# Covering a helical face of a Rha family regulator

The target is a Rha family transcriptional regulator, and the sequence shown may be only one domain of it. The binder, a 79-residue minibinder, lays two helices across a helical surface of the target. That surface has a strip of leucine, methionine and alanine, with serine and threonine among them and charged lysine, arginine and glutamate around them. A binder here has both greasy patches to cover and charges to answer.

Every structure and every binding outcome described here was computed; none was measured in a laboratory.

Target sequence: MEDFLRAIHNAVKDAGASNIAEKMGLSHVSLLQRANPDNDAHKLTVNHLHQILQFTEDMRILEVLANRFGFDLVAKERPEATGMDRAMLSFSKEMAEVTLEVHKAMADGRICQIEKQAIRREIAEARVSLDQLEESVKVA

Starting binder: SEEARRIRASTRRLFAQLEEKLKEYRALEAEEEEDEETGAAKDEERNRERYQRMVAAIQAAQEIMAALFSNQARLNALQ

The predicted pose of the binder on its target:
């Protein structure tokens, strides 16, 4: 908990507490009191945390929180948009690749670690093609 | 059973056909990438014809996948 509160405090200070407070609709003093890990009299709400994340864009806050629960924070990479027909074609192809890879793995009656990795690789490629379709929808 | 054996043989042939269609699609993708690198990508008729072949390959793959799902449903019904 202290690591998380410290990350919030540092994010506010590094981004400029006056600037962040203005964007949040708080006084400079009120923000600093709420972001102070040693101040029990003023609490940071979930809405305040969301705004701090939004306006500072400091991912150390999320990284500390994720690590506390045994997870890593990974930035989501976004493929470039393409034409809708092209994105749909690529996704359809990747679904067929997953189908074929699962079949190859199951043909031996057992799925070994190498075959599991091959299936996961095709799944990852299918996810990228879905992300590309999503980006293409945004600009269509 | 003999019916199950026939369905499994059909399934093996369908997966071989699916693999061939995906190989065809990948070859067309590779050709497209080469044309872009060499500057041949300006030939609009060639590009259109290649795209039509890519679409046809995936349409065939989708039909094969539908047949594979049908075969699996038939096998499940025998159990």
């Amino acid at each position: 908990m202290e690591d998380f509160l410290r990350a919030i405090h540092n994010a506010v200070k590094d981004a400029g507490a006056s600037n962040i407070a203005e964007k949040m609709g708080l006084s400079h003093v009120s923000l600093l009191q709420r972001a102070n890990p040693d101040n029990d009299a003023h609490k940071l709400t979930v809405n305040h945390l969301h705004q701090i994340l939004q306006f500072t864009e400091d991912m150390r806050i999320l990284e500390v929180l994720a690590n506390r629960f045994g997870f890593d924070l990974v930035a989501k990479e976004r493929p470039e948009a393409t034409g809708m027909d092209r994105a749909m074609l690529s996704f359809s192809k990747e679904m067929a690749e997953v189908t074929l890879e699962v079949h190859k793995a199951m043909a031996d009656g057992r799925i070994c670690q190498i075959e599991k990795q091959a299936i996961r690789r095709e799944i990852a490629e299918a996810r990228v093609s879905l992300d590309q379709l999503e980006e293409s929808v945004k600009v269509a | 059973s003999e019916e199950a054996r026939r369905i499994r043989a059909s399934t093996r042939r369908l997966f071989a056909q699916l693999e061939e269609k995906l190989k065809e699609y990948r070859a067309l993708e590779a050709e497209e990438e080469e044309d872009e690198e060499t500057g041949a990508a300006k030939d609009e008729e060639r590009n259109r014809e290649r795209y039509q072949r890519m679409v046809a390959a995936i349409q065939a793959a989708q039909e094969i996948m539908a047949a594979l799902f049908s075969n699996q449903a038939r096998l499940n019904a025998l159990q």

In the starting model, the binder's helix 1 ran from Phe15, near the target's His103, to Glu32, which formed a salt bridge with the target's Arg86. Between them, Leu18 and Leu22 covered the target's Leu100. Helix 2 added Tyr51 and Val55 against Leu89, and Met65 against Ala96. Each trial below altered the incumbent, meaning the best design so far.

## Two helices against the target

Trial 1 made F15Y/E19Y/E29I/V55R. The four edits together were predicted to weaken binding to the target by a large margin, so the start remained the incumbent. Phe15 had touched His103, Glu19 had paired with Lys104, and Val55 had covered Leu89. The variant's modelled pose was too uncertain to show what replaced those contacts. One likely factor is that E19Y removed a negative charge facing a lysine, but the trial cannot separate the edits.

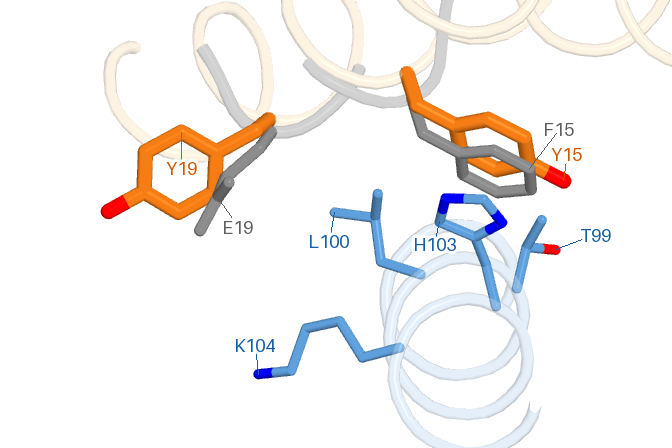
Close-up of F15Y and E19Y near the target's Thr99, Leu100, His103 and Lys104, with the old side chain in gray, the new one in orange and the target's residues in blue. Here and below, any dashes link polar atoms that lie close in one sampled model; the text counts only contacts that most of the models share.

Trial 2 made Y51W/M65E/F69H/A73I, all on helix 2. Relative to the incumbent, the set was predicted to make the interaction with the target stronger, and it was carried forward. Trp51 kept Tyr51's contacts with Arg86 and Leu89 and added Asp85. Glu65 stayed against Ala96 and gained a hydrogen bond to Thr99, a polar partner that Met65 could not have used this way. Positions 69 and 73 had no steady target contact before or after. Credit belongs to the set.

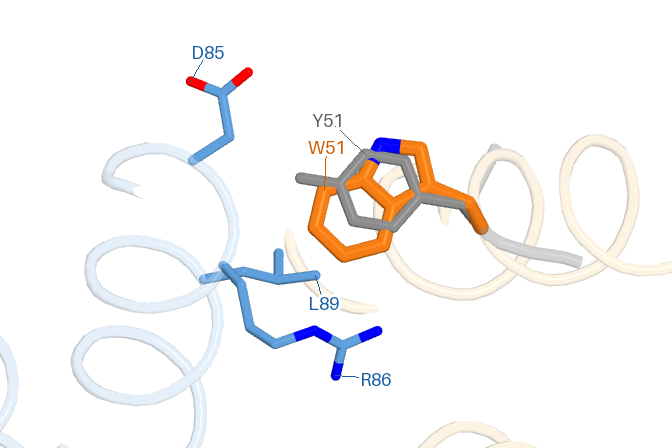
Close-up of Y51W beside the target's Asp85, Arg86 and Leu89.

## The His103 end of helix 2

Trial 3 made a single edit, Q72R. With it swapped in, the binder was predicted to end up a stronger one, and Arg72 joined the incumbent. Gln72 had no steady target contact, whereas Arg72 lay against His103 and Met106. Its longer side chain probably helped it reach them. Nearby, Phe15 also gained contacts with Leu100, Lys104 and Ala107, while Leu22 lost its contact with Leu100.

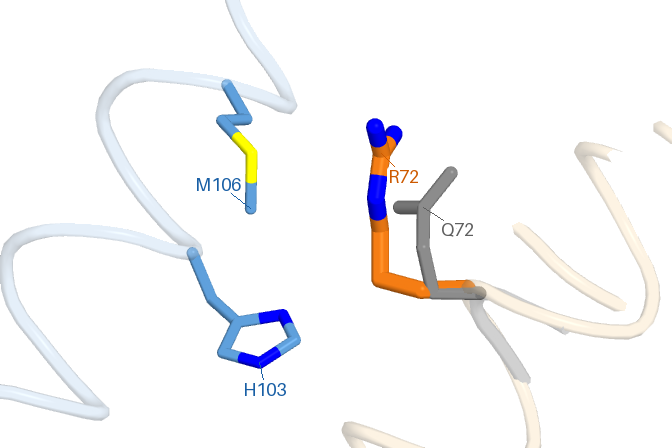
Close-up of Q72R near the target's His103 and Met106, with the old binder laid onto the new pose.

## Helix 2 beside Arg86, Leu89 and Thr99

Trial 4 made W51Y, returning position 51 to its starting residue. The edit was predicted to leave binding to the target essentially unchanged, and the incumbent kept Trp51. Tyr51 gave up the contact with Asp85 but still covered Arg86 and Leu89. Both residues are aromatic, which may be what matters most here.

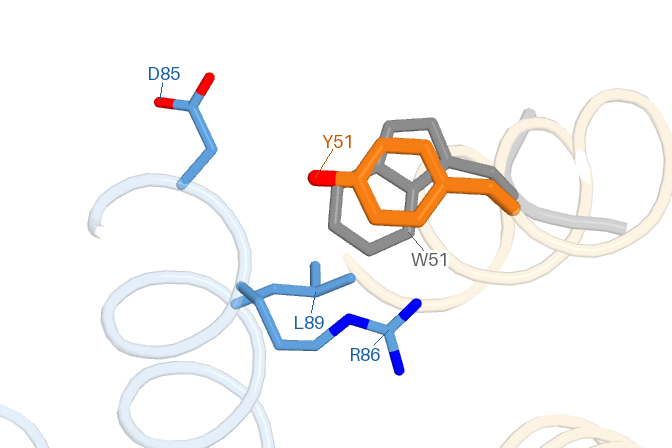
Close-up of W51Y beside the target's Asp85, Arg86 and Leu89.

Trial 5 made V55Y/E65Y. Relative to the incumbent, the pair was predicted to make the interaction much weaker, and it was dropped. Val55 had covered Leu89, while Glu65 had touched Ala96 and bonded to Thr99. No reliable pose emerged for the variant, so its new contacts are unknown. Two bulky tyrosines may have been hard to fit into a surface previously met by smaller or slimmer side chains, though neither edit was tested alone.

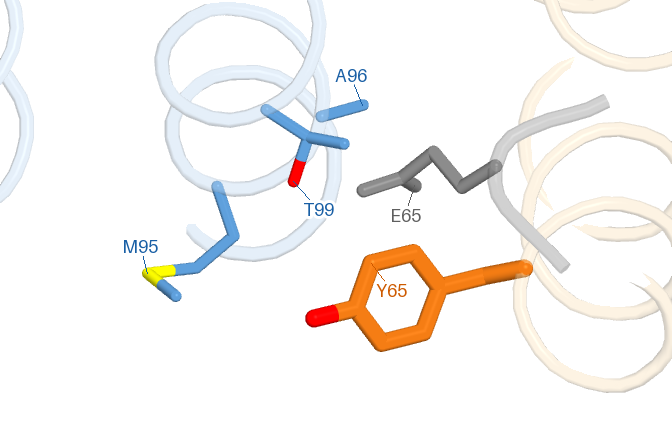
Close-up of E65Y near the target's Met95, Ala96 and Thr99.

## Helix 1 beside Lys93 and Lys104

Trial 6 made F15I/E49K. With both swapped in, the binder was predicted to end up a stronger one, and both were carried forward. Ile15 kept contact with His103 and Lys104 but let go of Leu100 and Ala107. Leu18 gained Thr99, Leu22 regained Leu100, and His69 lost a hydrogen bond to His103. Position 49 had no steady target contact in either version. A smaller nonpolar residue at 15 may have let the neighboring leucines settle closer, but E49K cannot be ruled out as a contributor.

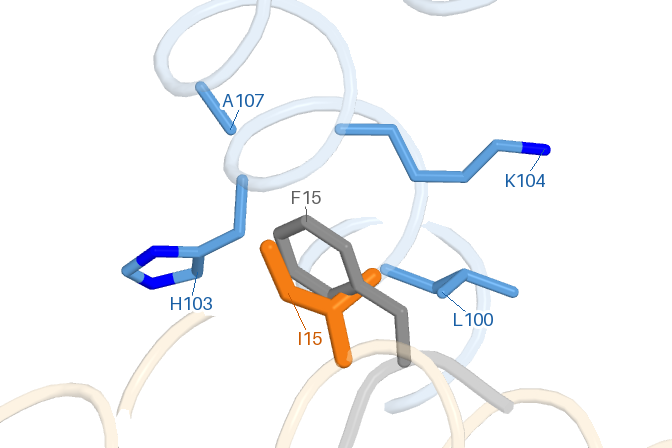
Close-up of F15I near the target's Leu100, His103, Lys104 and Ala107.

Trial 7 made Y25F/A61N. The pair was predicted to weaken binding to the target severely, and the incumbent stood. Tyr25 had rested on Leu89 and Lys93, and Ala61 had only grazed Ala96. With no dependable pose for the variant, the contacts do not explain the size of the drop.

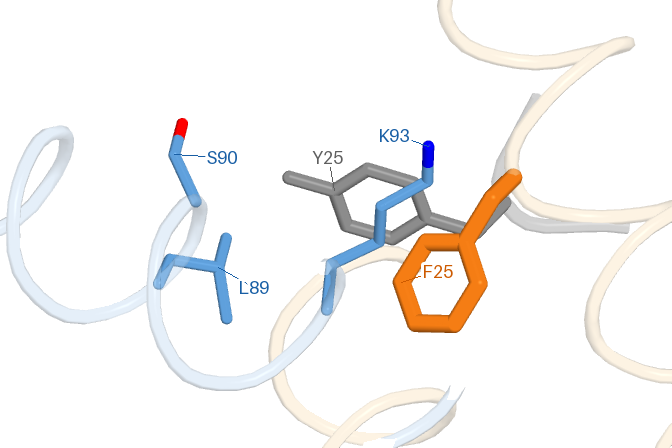
Close-up of Y25F near the target's Leu89, Ser90 and Lys93, with the variant laid onto the earlier design's pose.

Trial 8 made I15K alone. Relative to the incumbent, it was predicted to make the interaction with the target weaker, so Ile15 stayed. Lys15 still touched His103 but no longer Lys104, and Leu18 lost Thr99; Ile58 gained Ser92. Replacing a nonpolar side chain with a positive one near a target lysine probably cost more than that gain returned.

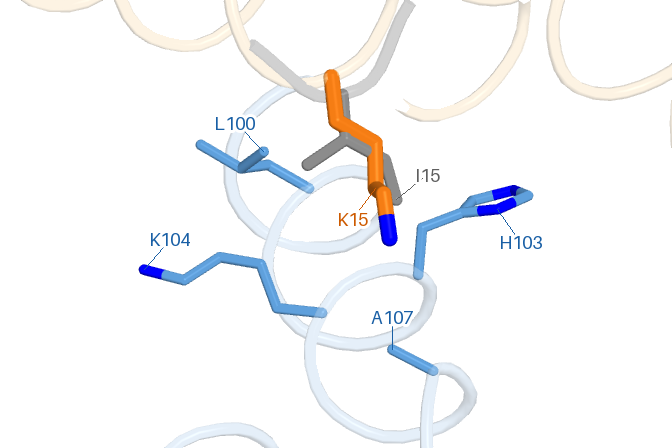
Close-up of I15K near the target's Leu100, His103, Lys104 and Ala107.

## Along helix 1 and across to helix 2

Trial 9 made L18M/Y25W/W51Q/A61V. With all four swapped in, the binder was predicted to end up a weaker one, and none was kept. Met18 held Thr99 and Leu100 and added Ala96, while Trp25 held Leu89 and Lys93. Val61, like Ala61, only grazed Ala96. Gln51, however, lost every steady contact that Trp51 had made. Losing that aromatic surface is a plausible cause, though not an isolated one; Arg26 also came close to the like-charged Lys93.

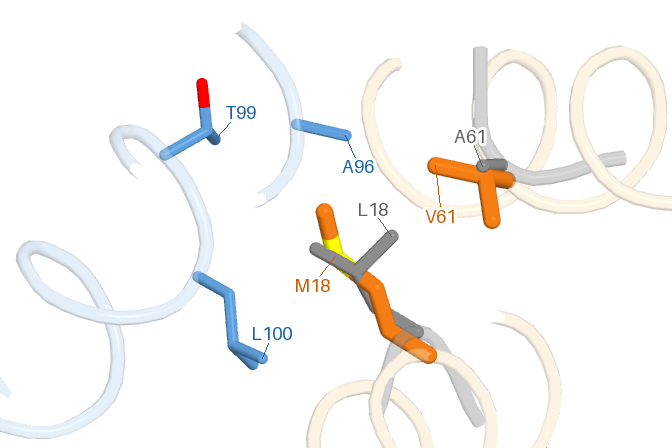
Close-up of L18M and A61V near the target's Ala96, Thr99 and Leu100.

Trial 10 made E32V/V55F. The pair was predicted to weaken binding to the target, and the incumbent was unchanged. Val32 could not replace Glu32's salt bridge with Arg86, although the binder's Glu36 formed one instead. Phe55 still covered Leu89, but Leu18 lost Thr99 and Trp51 lost Asp85. Arg26 now touched Lys93, placing two positive residues together, which may have been unfavorable.

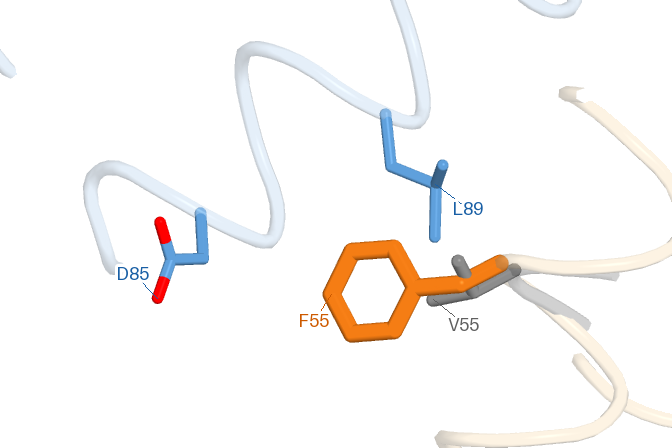
Close-up of V55F near the target's Asp85 and Leu89.

Trial 11 made E19D/L22F/Y25H/R72M. Relative to the incumbent, the set was predicted to make the interaction far weaker, and it was discarded. Asp19 lost the salt bridge with Lys104, perhaps because it is shorter than glutamate. His25 lost Leu89, Met72 kept only a slight touch on His103, and Arg26 lost its salt bridge with Glu97. Phe22 actually gained a contact with Lys93, so more contact at one position did not rescue the set.

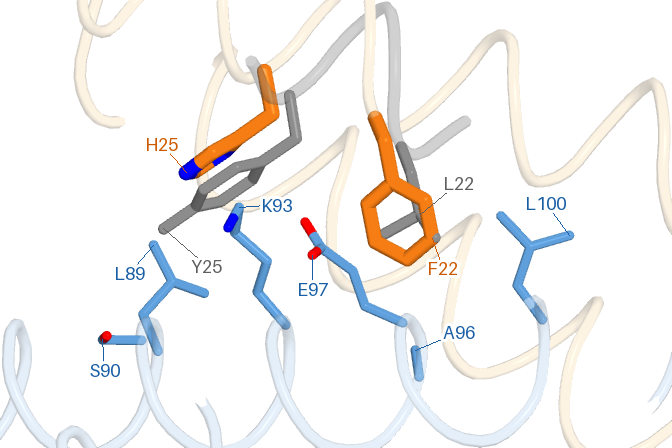
Close-up of L22F and Y25H near the target's Leu89, Ser90, Lys93, Ala96, Glu97 and Leu100.

## Around Lys104, Glu97 and Thr99

Trial 12 made I15K/K42G. With both swapped in, the binder was predicted to end up a weaker one, and the incumbent held. Lys15 touched both His103 and Lys104 this time, while Leu18 again lost Thr99. Position 42, in the loop, met no target residue before or after. As in trial 8, a positive charge beside Lys104 offers a likely reason.

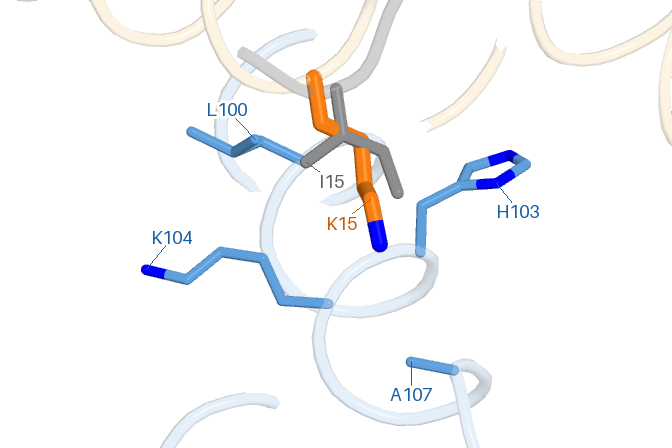
Close-up of I15K near the target's Leu100, His103, Lys104 and Ala107.

Trial 13 made R26K/E65A. The pair was predicted to weaken binding to the target, and neither edit was kept. Lys26 preserved the salt bridge with Glu97 and also touched Lys93. Ala65 still met Thr99 but lost Ala96 and the hydrogen bond, which its nonpolar side chain cannot make. That loss may account for part of the drop.

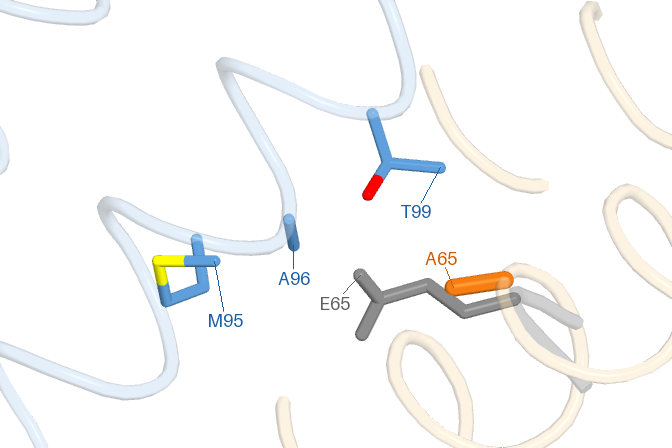
Close-up of E65A near the target's Met95, Ala96 and Thr99.

## Leu18 and Leu22 on helix 1

Trial 14 made I15D/L22Y. Relative to the incumbent, the pair was predicted to make the interaction much weaker, and it was rejected. Ile15 had covered His103 and Lys104; Leu22 had covered Ala96, Glu97 and Leu100. The variant's pose could not be trusted. Both edits put polar groups where nonpolar side chains had been, a possible reason for the loss.

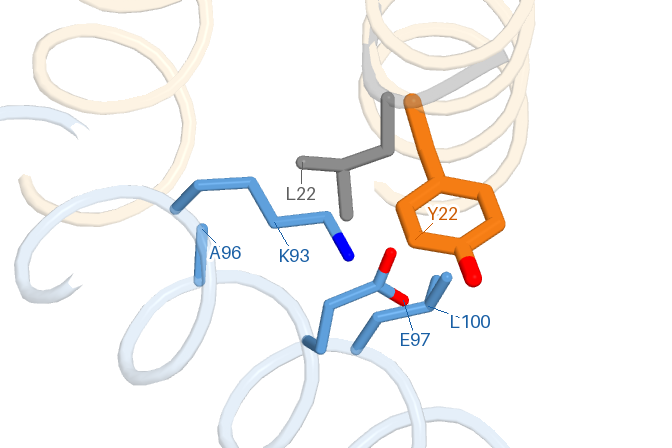
Close-up of L22Y near the target's Lys93, Ala96, Glu97 and Leu100, with the variant laid onto the earlier design's pose.

Trial 15 made L18R/E32Y. With both swapped in, the binder was predicted to end up a far weaker one, and the incumbent survived. Arg18 bonded to Thr99 and to the backbone of Ala96, and Tyr32 bonded to Arg86. Yet Glu32's salt bridge was gone, and Arg72 no longer touched His103. New hydrogen bonds may not have repaid the loss of a nonpolar residue at 18 and a negative one at 32.

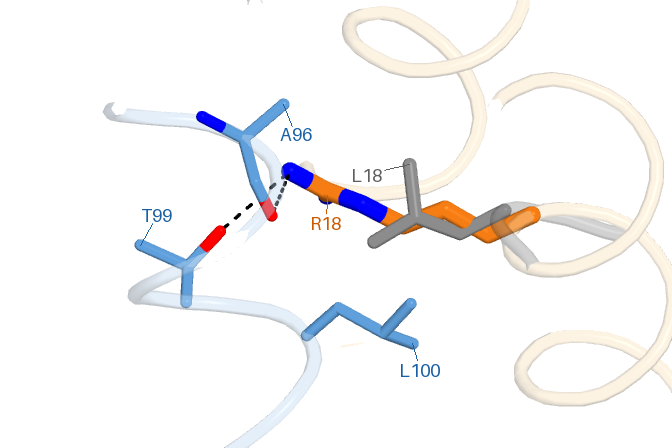
Close-up of L18R near the target's Ala96, Thr99 and Leu100.

Trial 16 made L22I/R26L/L68I/R72L. The set was predicted to weaken binding to the target drastically, and it was not adopted. The binder moved to a different pose: Ile22 met Arg127, Leu26 met Ile123, and Ile68 and Leu72 met Met88, with Leu72 also reaching Met84. Removing two positive charges may have loosened its hold on the original site, but the shift prevents a residue-by-residue verdict.

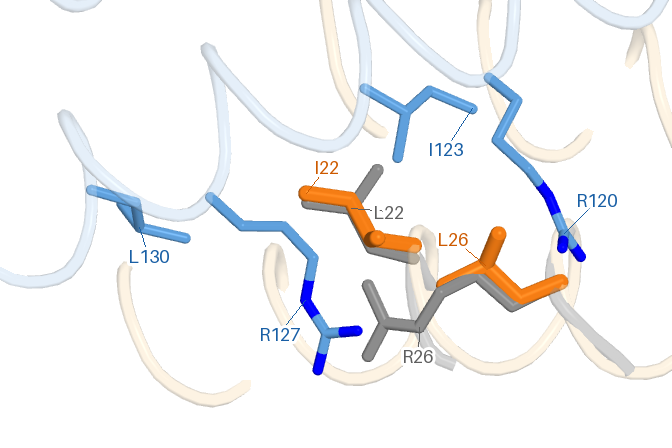
Close-up of L22I and R26L near the target's Arg120, Ile123, Arg127 and Leu130, with the old binder laid onto the new pose.

Trial 17 made L22A alone. Relative to the incumbent, it was predicted to make the interaction far weaker, so Leu22 remained. Ala22 lost Ala96 and barely reached Glu97 and Leu100. A new salt bridge between the binder's Glu29 and Lys93 did not compensate. The smaller side chain probably left nonpolar surface uncovered.

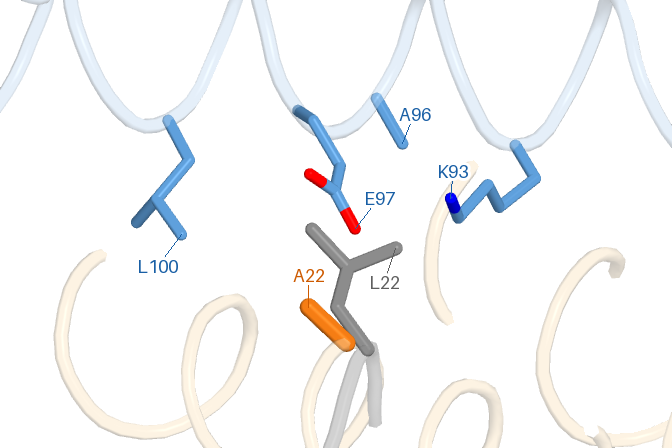
Close-up of L22A near the target's Lys93, Ala96, Glu97 and Leu100.

The best design overall was therefore the one from trial 6, carrying F15I/E49K/Y51W/M65E/F69H/Q72R/A73I. It was predicted to bind far better than the start, with a confidently modelled interface.

Final binder: SEEARRIRASTRRLIAQLEEKLKEYRALEAEEEEDEETGAAKDEERNRKRWQRMVAAIQAAQEIEAALHSNRIRLNALQ

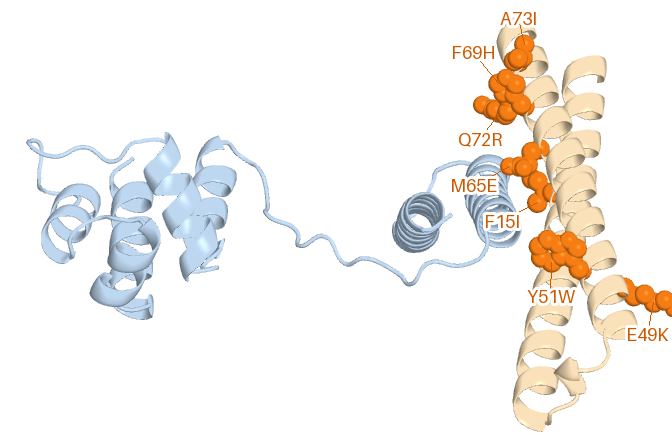
The whole final complex, with the target in pale blue, the binder in pale orange and the side chains that differ from the start as orange spheres.

## What this target wants from a binder

The predictions favor a nonpolar seam down helix 1. Leu22 has the clearest support, since alanine alone cost a great deal there; phenylalanine, tyrosine and isoleucine also fared badly, but in combinations. Leucine is the safer choice at 18, and isoleucine at 15, where lysine was unfavorable even alone. Tyr25 is worth keeping, though its substitutes were never tested singly.

On helix 2, the predictions favor an aromatic residue at 51, with tryptophan and tyrosine about equal, and valine at 55 against Leu89. Arg72, supported by a single-edit trial, suits His103 and Met106. Glu65 suits Thr99, with less certainty.

Around the seam, charges should be matched: Glu19 to Lys104, Arg26 to Glu97 and Glu32 to Arg86. These pairings rest on combined edits, so their separate worth remains unsettled. The main things to avoid are positive charge at 15, a shortened side chain at 22, and the assumption that a new contact will make up for a lost one.